The binder covers a mixed surface on its target, a DUF4440 domain-containing protein from Bacteroidota. Strands supply leucine, isoleucine, methionine and phenylalanine side chains, with polar and acidic residues among them and in the adjoining loops, and a helix contributes too. The binder is a nanobody, numbered sequentially rather than by an antibody scheme. Every structure and outcome here reflects a prediction model's view, not a laboratory measurement.

Target: MSSIILNEQKILDIENQLREAMQKSDVGILDQLLHDDLLFVLSDGEVITKEMDLETHRSGNLVLEEITSSIDSVKQIGENVVVTLSSKIKGKMLEQNFEGNFRYLRVWKMFDGQLKVIAGSCVAI

Starting nanobody: QVQLVESGGALVQPGGSLRLSCAASGFTISGKSVRWYRQAPGKEREWVAGMLTIFGLISYEDSVKGRFTISRDDARNTVYLQMNSLKPEDTAVYYCNVGLLGKYWGQGTQVTVSS

In silico complex, binder last:
Amino acid sequence: MSSIILNEQKILDIENQLREAMQKSDVGILDQLLHDDLLFVLSDGEVITKEMDLETHRSGNLVLEEITSSIDSVKQIGENVVVTLSSKIKGKMLEQNFEGNFRYLRVWKMFDGQLKVIAGSCVAI
Amino acid sequence: QVQLVESGGALVQPGGSLRLSCAASGFTISGKSVRWYRQAPGKEREWVAGMLTIFGLISYEDSVKGRFTISRDDARNTVYLQMNSLKPEDTAVYYCNVGLLGKYWGQGTQVTVSS
């Protein structure tokens, strides 16, 4: 099987798919883009799993109304791609409105021709 | 053992005041977002007040603005809700909630505002 060479446009496309799925709370697409063993560190230090993340969308406890993102860096390391990006986010968290700026780090890995997020974190900036 | 315990709920006359407390144990609230909710009989639980700490935001539901004040004492690991000028429509079980995604919930404390 030939190795797939990733480029910045492919990473832009997959990041846009993730952003759109988050904004629409599309649990089906999120399930496809997130690895089952994903761990993510939130800005307050809490660690969440894929199922916890899906449930916050499924329940409506998190609604991301606007997400504007800019990729800061992309590094391919073997089958892994490490992305950092900056996002301005407007939404509701447990019915409380918020607006904030964040720096994300996400690690994408190729599995059978499909990129999935395996790890990540975010901090407020 | 992770726990949030609300206290301070009581029966009070209209126009009165109450201060609710929410004591956390088994984890620290410092740096975490804190919120108060209430649920009246037969109604959906509704958000009342919140501190979204990482955003530096404090906000209130419209009907309680100017009457209710959320605060915290991180050294005591406790969240407060000062409720002034209480009205019968404030009658509810009040719950506190902690965490950016709201991971921790208390069991609630009953507030009844009646003549």

At the start, the nanobody's CDR3 loop lies against the target's Leu42, Asp44 and Met93, while CDR2 reaches Gln96, Phe98 and Phe102. Framework residues Tyr37 and Trp47 hydrogen-bond with the target's Leu94–Glu95 loop, and the binder's Lys32 and Lys103 form salt bridges with its Glu46. Every replacement is made in the binder, on the baseline, meaning the best design so far.

## Trial 1

Glycine 50 to serine, leucine 52 to isoleucine and leucine 100 to isoleucine together rank lower than the start. Leu52 originally packs against the target's Gln96, and Leu100 against its Leu42, Asp44 and Met93. Isoleucine branches closer to the backbone, which could disturb either fit, but the variant has no reliable pose to inspect. The start remains the baseline.

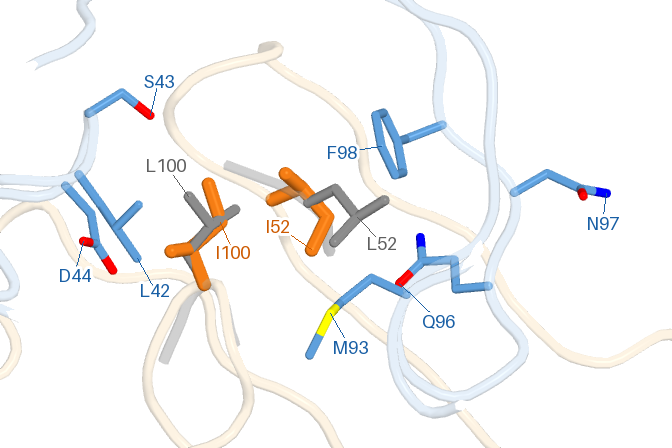
Leucines 52 and 100 to isoleucine near the target's Gln96 and Leu42, with old side chains gray, new ones orange and target residues blue. The close-ups each come from a single predicted structure, whose polar contacts are dashed; the description keeps to bonds found in a majority of the models.

## Trial 2

With glycine 99 to methionine and glycine 102 to isoleucine, the modelled interface deteriorates. These CDR3 glycines only graze the target's Asp44 and Leu94, respectively, and the model cannot place the variant with confidence. Glycine permits backbone turns that other residues resist, so the loop's shape may suffer.

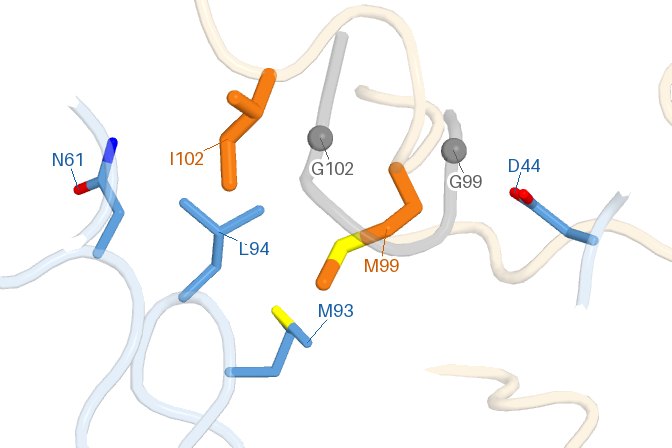
Glycine 99 to methionine and glycine 102 to isoleucine, overlaid on the earlier pose near the target's Asp44 and Leu94.

## Trial 3

Leucine 52 to tyrosine and phenylalanine 55 to isoleucine give a poorer predicted binder. In the baseline, these CDR2 residues rest on the target's Gln96 and its Phe98–Phe102 patch, respectively. One side chain grows as the other shrinks, and without a dependable pose their effects cannot be separated.

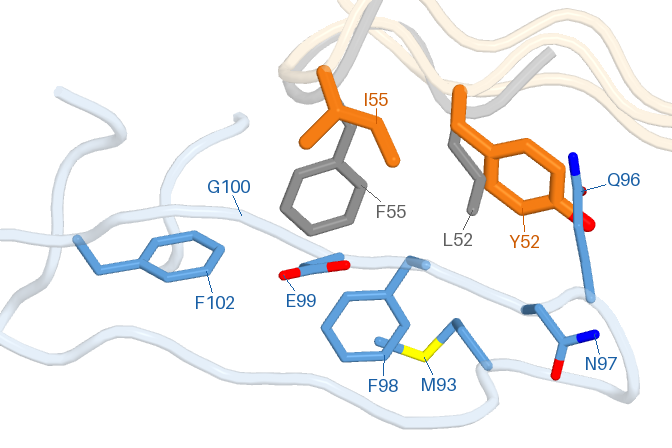
Leucine 52 to tyrosine and phenylalanine 55 to isoleucine, overlaid on the earlier pose beside the target's Gln96, Phe98 and Phe102.

## Trial 4

Threonine 28 to isoleucine, lysine 32 to phenylalanine, leucine 57 to serine and leucine 101 to phenylalanine make binding less likely, by the model. Phe32 cannot make lysine's salt bridge to the target's Glu46, and Phe101 needs more room than leucine does among its Leu42, Thr56 and Met93. Positions 28 and 57 have little or no contact beforehand. The variant's placement is uncertain.

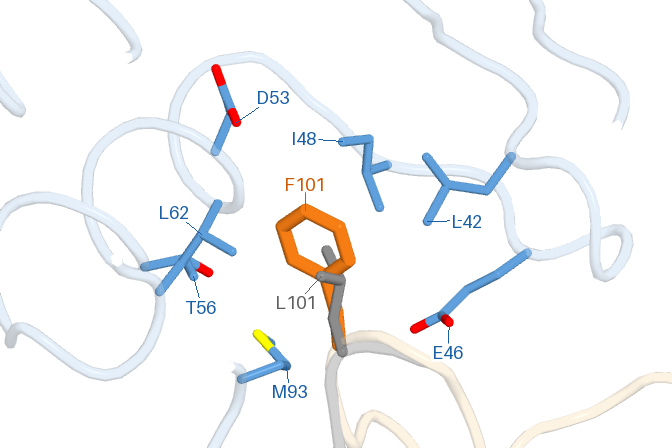
Leucine 101 to phenylalanine among the target's Leu42, Ile48, Thr56 and Met93.

## Trial 5

The combination of isoleucine 54 to leucine, serine 59 to glycine and leucine 100 to phenylalanine ranks lower. Glycine lacks the hydroxyl with which Ser59 can hydrogen-bond to the target's Gln96. The other replacements reshape side chains that pack near its Ser43 and Leu42. No clear pose emerges to show which matters.

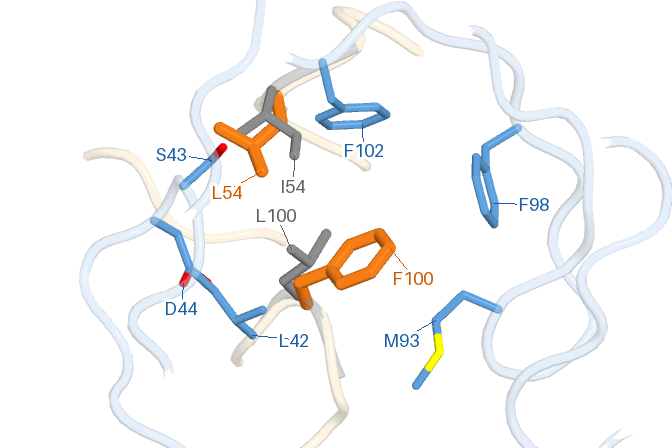
Isoleucine 54 to leucine and leucine 100 to phenylalanine near the target's Leu42, Ser43 and Phe102.

## Trial 6

After leucine 52 to serine, glycine 99 to asparagine and leucine 101 to isoleucine, the modelled interface is worse. Serine offers less surface to the target's Gln96, while the CDR3 replacements alter the stretch facing its Leu42 and Asp44. Poorer packing is plausible, though the pose is unresolved.

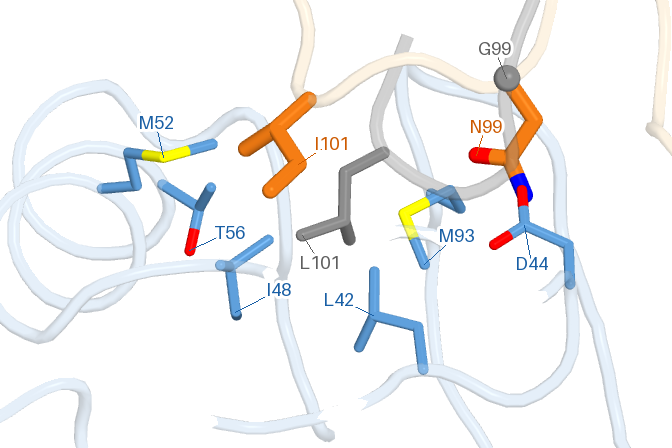
Glycine 99 to asparagine and leucine 101 to isoleucine, overlaid on the earlier pose near the target's Leu42, Asp44 and Met93.

## Trial 7

Lysine 32 to leucine, arginine 35 to lysine, serine 59 to glutamine and asparagine 97 to serine yield a poorer predicted binder. The charge paired with the target's Glu46 disappears, and the side chains beside its Leu94 and Gln96 change length. The model finds no convincing arrangement, so the start stays the baseline.

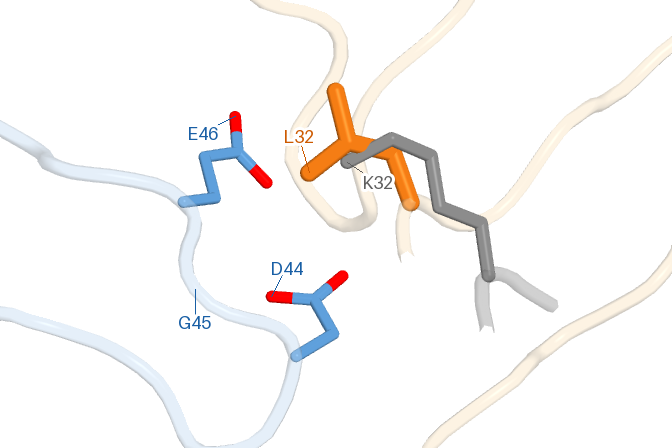
Lysine 32 to leucine beside the target's Asp44, Gly45 and Glu46.

## Trial 8

Serine 33 to threonine, isoleucine 54 to alanine, serine 59 to asparagine and leucine 100 to isoleucine improve the modelled interface, and this variant becomes the baseline.

Asn59 keeps the hydrogen bond to the target's Gln96 and adds one to the backbone of its Asn97, as suits an amide that can both donate and accept. The binder's Arg35 now packs and hydrogen-bonds with that same glutamine, which Thr33 brushes. Ala54 retains the target's Ser43 but lets go of Phe102. Ile100 gives up the target's Met93, keeps Leu42 and Asp44, and extends its backbone hydrogen bonding to Glu46.

The gain comes despite losing Lys32's salt bridge, perhaps thanks to the richer network around the target's Gln96. No replacement earns the credit alone, and Ile100 also appears in the lower-ranked first trial.

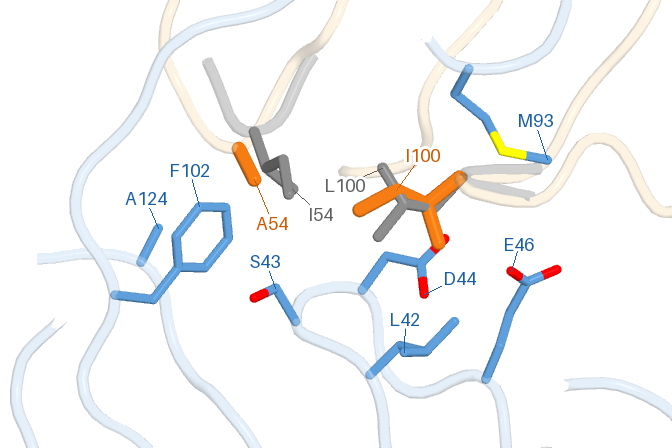
Isoleucine 54 to alanine and leucine 100 to isoleucine near the target's Leu42, Ser43, Asp44 and Phe102.

## Trial 9

Asparagine 59 to glycine with glycine 99 to tyrosine ranks far lower. The amide that bonds to the target's Gln96 and Asn97 is gone, and a large ring enters CDR3 near its Asp44 and Glu46. Either could explain why no trustworthy pose remains.

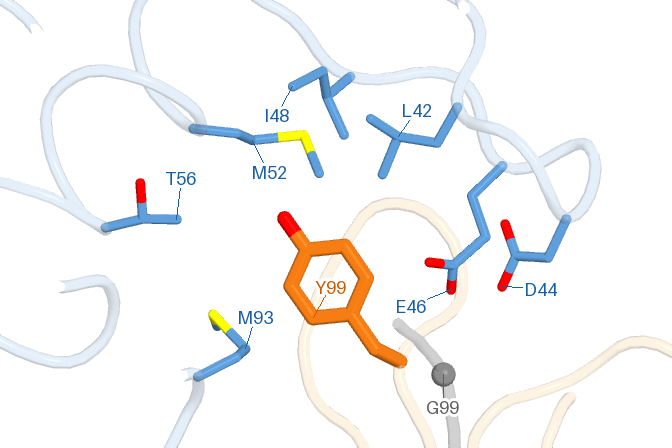
Glycine 99 to tyrosine, overlaid on the earlier pose near the target's Leu42, Asp44 and Glu46.

## Trial 10

Arginine 35 to proline, isoleucine 100 to threonine, glycine 102 to lysine and lysine 103 to aspartate make a much poorer predicted binder. Proline cannot reproduce arginine's hydrogen bond to the target's Gln96, threonine is more polar against its Leu42, and aspartate may repel its Glu46. These are inferences, since the variant cannot be placed reliably.

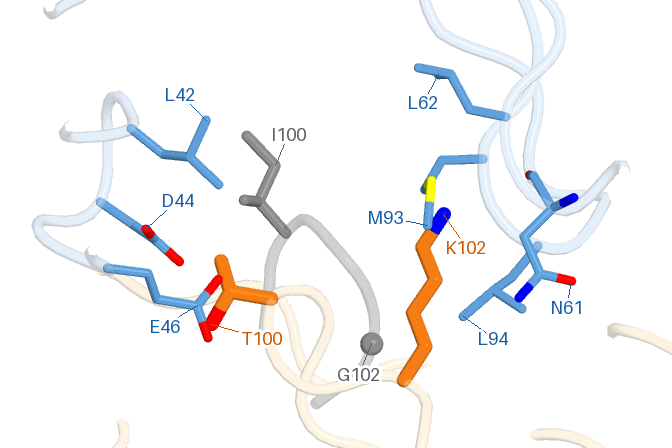
Isoleucine 100 to threonine and glycine 102 to lysine, overlaid on the earlier pose near the target's Leu42, Asp44 and Leu94.

## Trial 11

With glycine 31 to tyrosine, glycine 50 to asparagine and isoleucine 100 to valine, the modelled interface deteriorates sharply. The glycines lightly touch the target's Asp44 and Gln96, respectively, and valine has one carbon fewer to offer its Leu42. Crowding or thinner packing may contribute, but the pose is too uncertain to say.

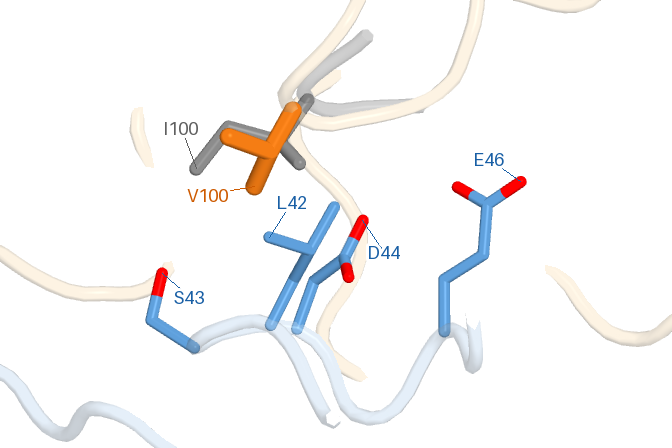
Isoleucine 100 to valine beside the target's Leu42, Ser43, Asp44 and Glu46.

## Trial 12

Glycine 31 to lysine, arginine 35 to proline and isoleucine 100 to arginine leave binding far less likely, by the model. Positive charge near the target's Asp44 and Glu46 might seem attractive, but it replaces a hydrophobic partner for its Leu42. Proline also removes a bond to its Gln96 and may distort the binder's backbone. No settled pose results.

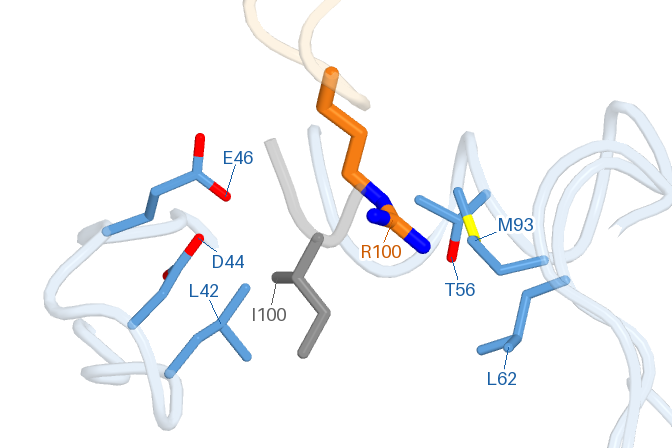
Isoleucine 100 to arginine, overlaid on the earlier pose near the target's Leu42, Asp44 and Glu46.

## Trial 13

Glycine 50 to asparagine, leucine 52 to lysine and glycine 99 to alanine rank far below the baseline. Leu52 by now packs on the target's Phe98, where a charge is probably less welcome. Both glycines also acquire side chains close to the target, and the model offers no firm placement to distinguish these effects.

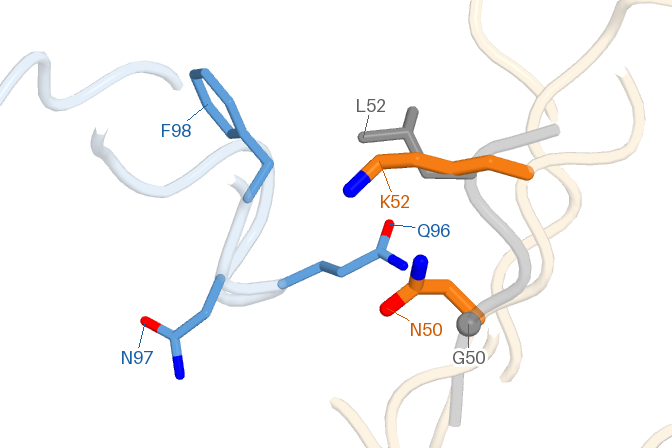
Glycine 50 to asparagine and leucine 52 to lysine, overlaid on the earlier pose beside the target's Gln96, Asn97 and Phe98.

## Trial 14

Lysine 32 to tyrosine, asparagine 59 to serine, isoleucine 100 to leucine and leucine 101 to phenylalanine greatly worsen the modelled interface. Lys32 has only glancing contacts to lose. Serine may fall short of the target's Asn97 backbone, and phenylalanine may not fit where Leu101 meets its Leu42, Ile48, Thr56 and Met93. The new contacts cannot be read with confidence.

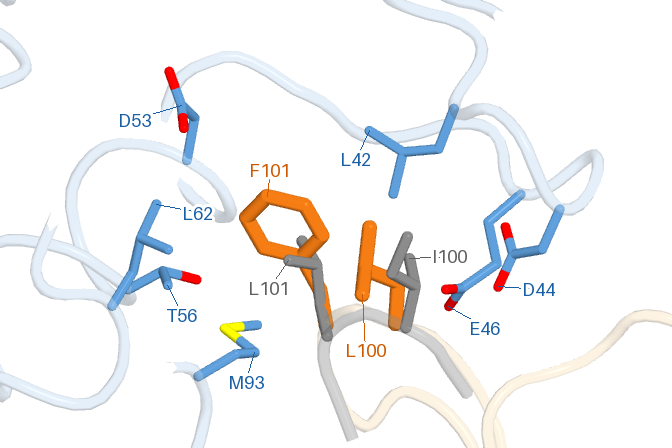
Isoleucine 100 to leucine and leucine 101 to phenylalanine near the target's Leu42, Thr56 and Met93.

## Trial 15

Leucine 57 to glutamate, asparagine 59 to serine, isoleucine 100 to arginine and glycine 102 to serine produce a far poorer predicted binder. Charges replace the hydrophobic side chains on the target's Phe98 and Leu42, and the amide at position 59 goes again. Burying charge is costly, a possible reason that the pose is poorly defined.

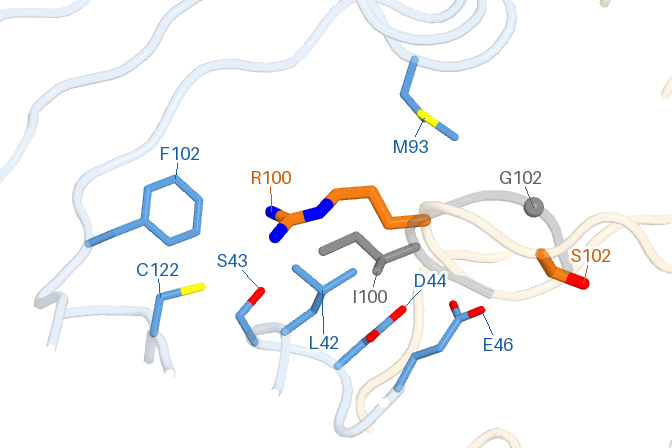
Isoleucine 100 to arginine and glycine 102 to serine, shown with the target's Leu42, Asp44, Glu46 and Met93.

## Trial 16

Glycine 31 to tyrosine, asparagine 59 to threonine, glycine 99 to leucine and glycine 102 to leucine rank much lower. Bulk arrives near the target's Asp44 and Leu94, while the side chain serving its Gln96 and Asn97 shortens. With no credible pose, the cause stays open, and the design from trial 8 remains the baseline.

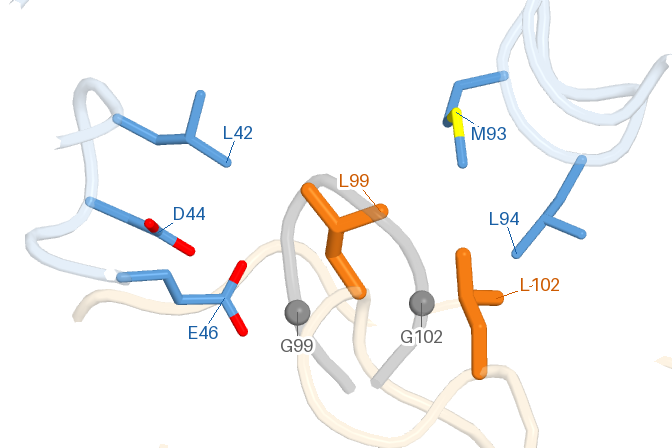
Glycines 99 and 102 to leucine, overlaid on the earlier pose near the target's Asp44, Glu46 and Leu94.

## Trial 17

Serine 30 to glycine and phenylalanine 55 to isoleucine give a better predicted binder, which is carried forward. Position 30 makes no lasting contact either way. Ile55 keeps the target's Phe102 but loses Ala124, so an aromatic ring appears unnecessary here. The binder's Ile100 gains packing on the target's Ser43 and loses its backbone hydrogen bond to Asp44. These contacts do not clearly explain the gain.

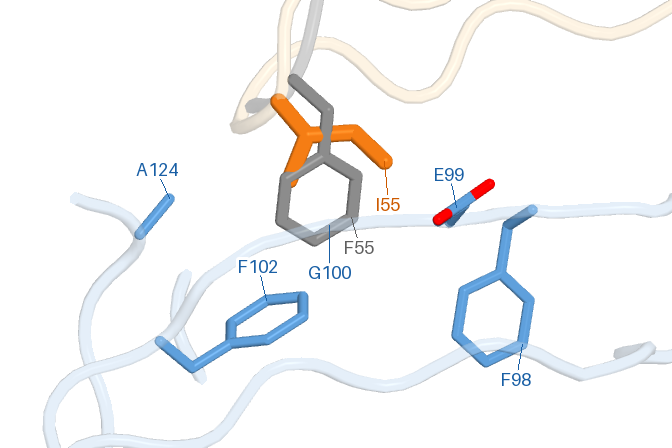
Phenylalanine 55 to isoleucine near the target's Phe98, Phe102 and Ala124.

## Trial 18

With glycine 31 to methionine, threonine 53 to glutamate and lysine 103 to arginine, the modelled interface improves, giving a new baseline. Where Lys103 only skims the target's Glu46, Arg103 packs on its helical Met52; arginine's long chain and flat end can serve as packing surface. The binder's Arg35 gains the target's Met93, while Ile100 loses Ser43. Met31 still only brushes the target's Asp44, and Glu53 makes no stable contact. The arginine packing may account for the gain, though nothing isolates it.

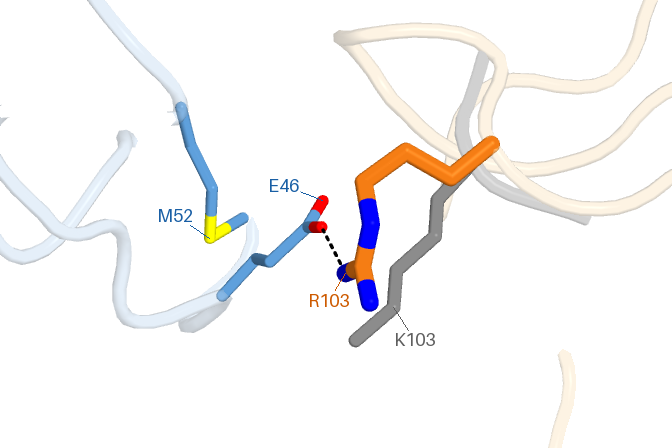
Lysine 103 to arginine near the target's Glu46 and Met52.

## Trial 19

Isoleucine 55 to phenylalanine and isoleucine 100 to leucine rank lower, so the baseline stands. Phe55 adds the target's Phe98 to its contact with Phe102. Leu100 keeps the target's Leu42 and trades packing on Asp44 for a backbone hydrogen bond to it. Added contacts evidently need not raise a design's rank. Isoleucine's shape may fit better at one or both sites.

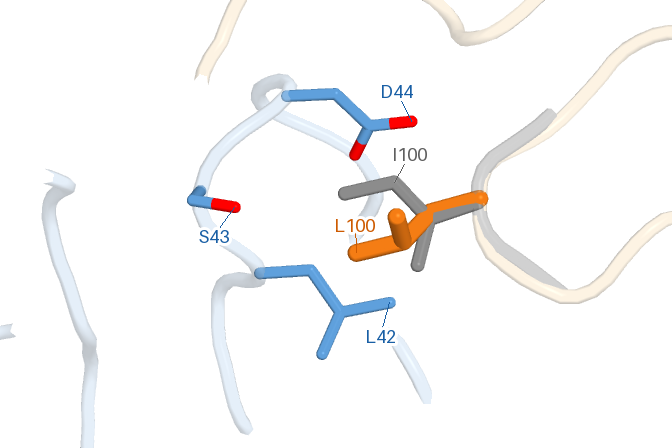
Isoleucine 100 to leucine beside the target's Leu42, Ser43 and Asp44.

## The final design

The best design comes from trial 18 and accumulates the replacements of trials 8, 17 and 18. It ranks far above the start, although its predicted interface is only moderately confident.

Final nanobody: QVQLVESGGALVQPGGSLRLSCAASGFTIGMKTVRWYRQAPGKEREWVAGMLEAIGLINYEDSVKGRFTISRDDARNTVYLQMNSLKPEDTAVYYCNVGILGRYWGQGTQVTVSS

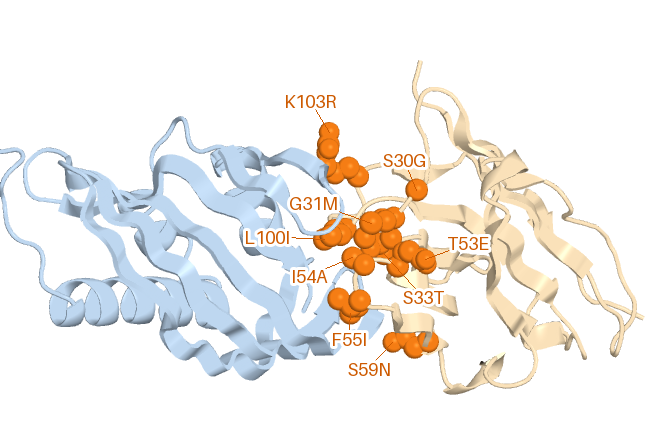
The final complex, with the target pale blue, the binder pale orange and side chains that differ from the start as orange spheres.

## What this target wants

The predictions favor a polar network around the target's Gln96, supplied by the binder's Arg35 and Asn59, with the asparagine also reaching the target's Asn97 backbone. Alongside it, framework Tyr37 and Trp47 hold the target's Leu94–Glu95 loop, though neither is ever varied.

Around this network, they favor aliphatic packing: the binder's Leu52 and Leu57 on the target's Phe98, Ile55 on Phe102, a small Ala54 on Ser43, and Ile100 and Leu101 on Leu42. Long side chains suit the target's methionines, with Arg35 on Met93 and Arg103 on Met52. The starting salt bridges to its Glu46 appear dispensable.

The predictions argue against charges at binder positions 52, 57 and 100, phenylalanine at 100 or 101, proline at 35, and giving up Asn59. Every variant that replaces the binder's Gly50, Gly99 or Gly102 also ranks lower. Because replacements always come in groups, these preferences describe combinations more securely than single residues.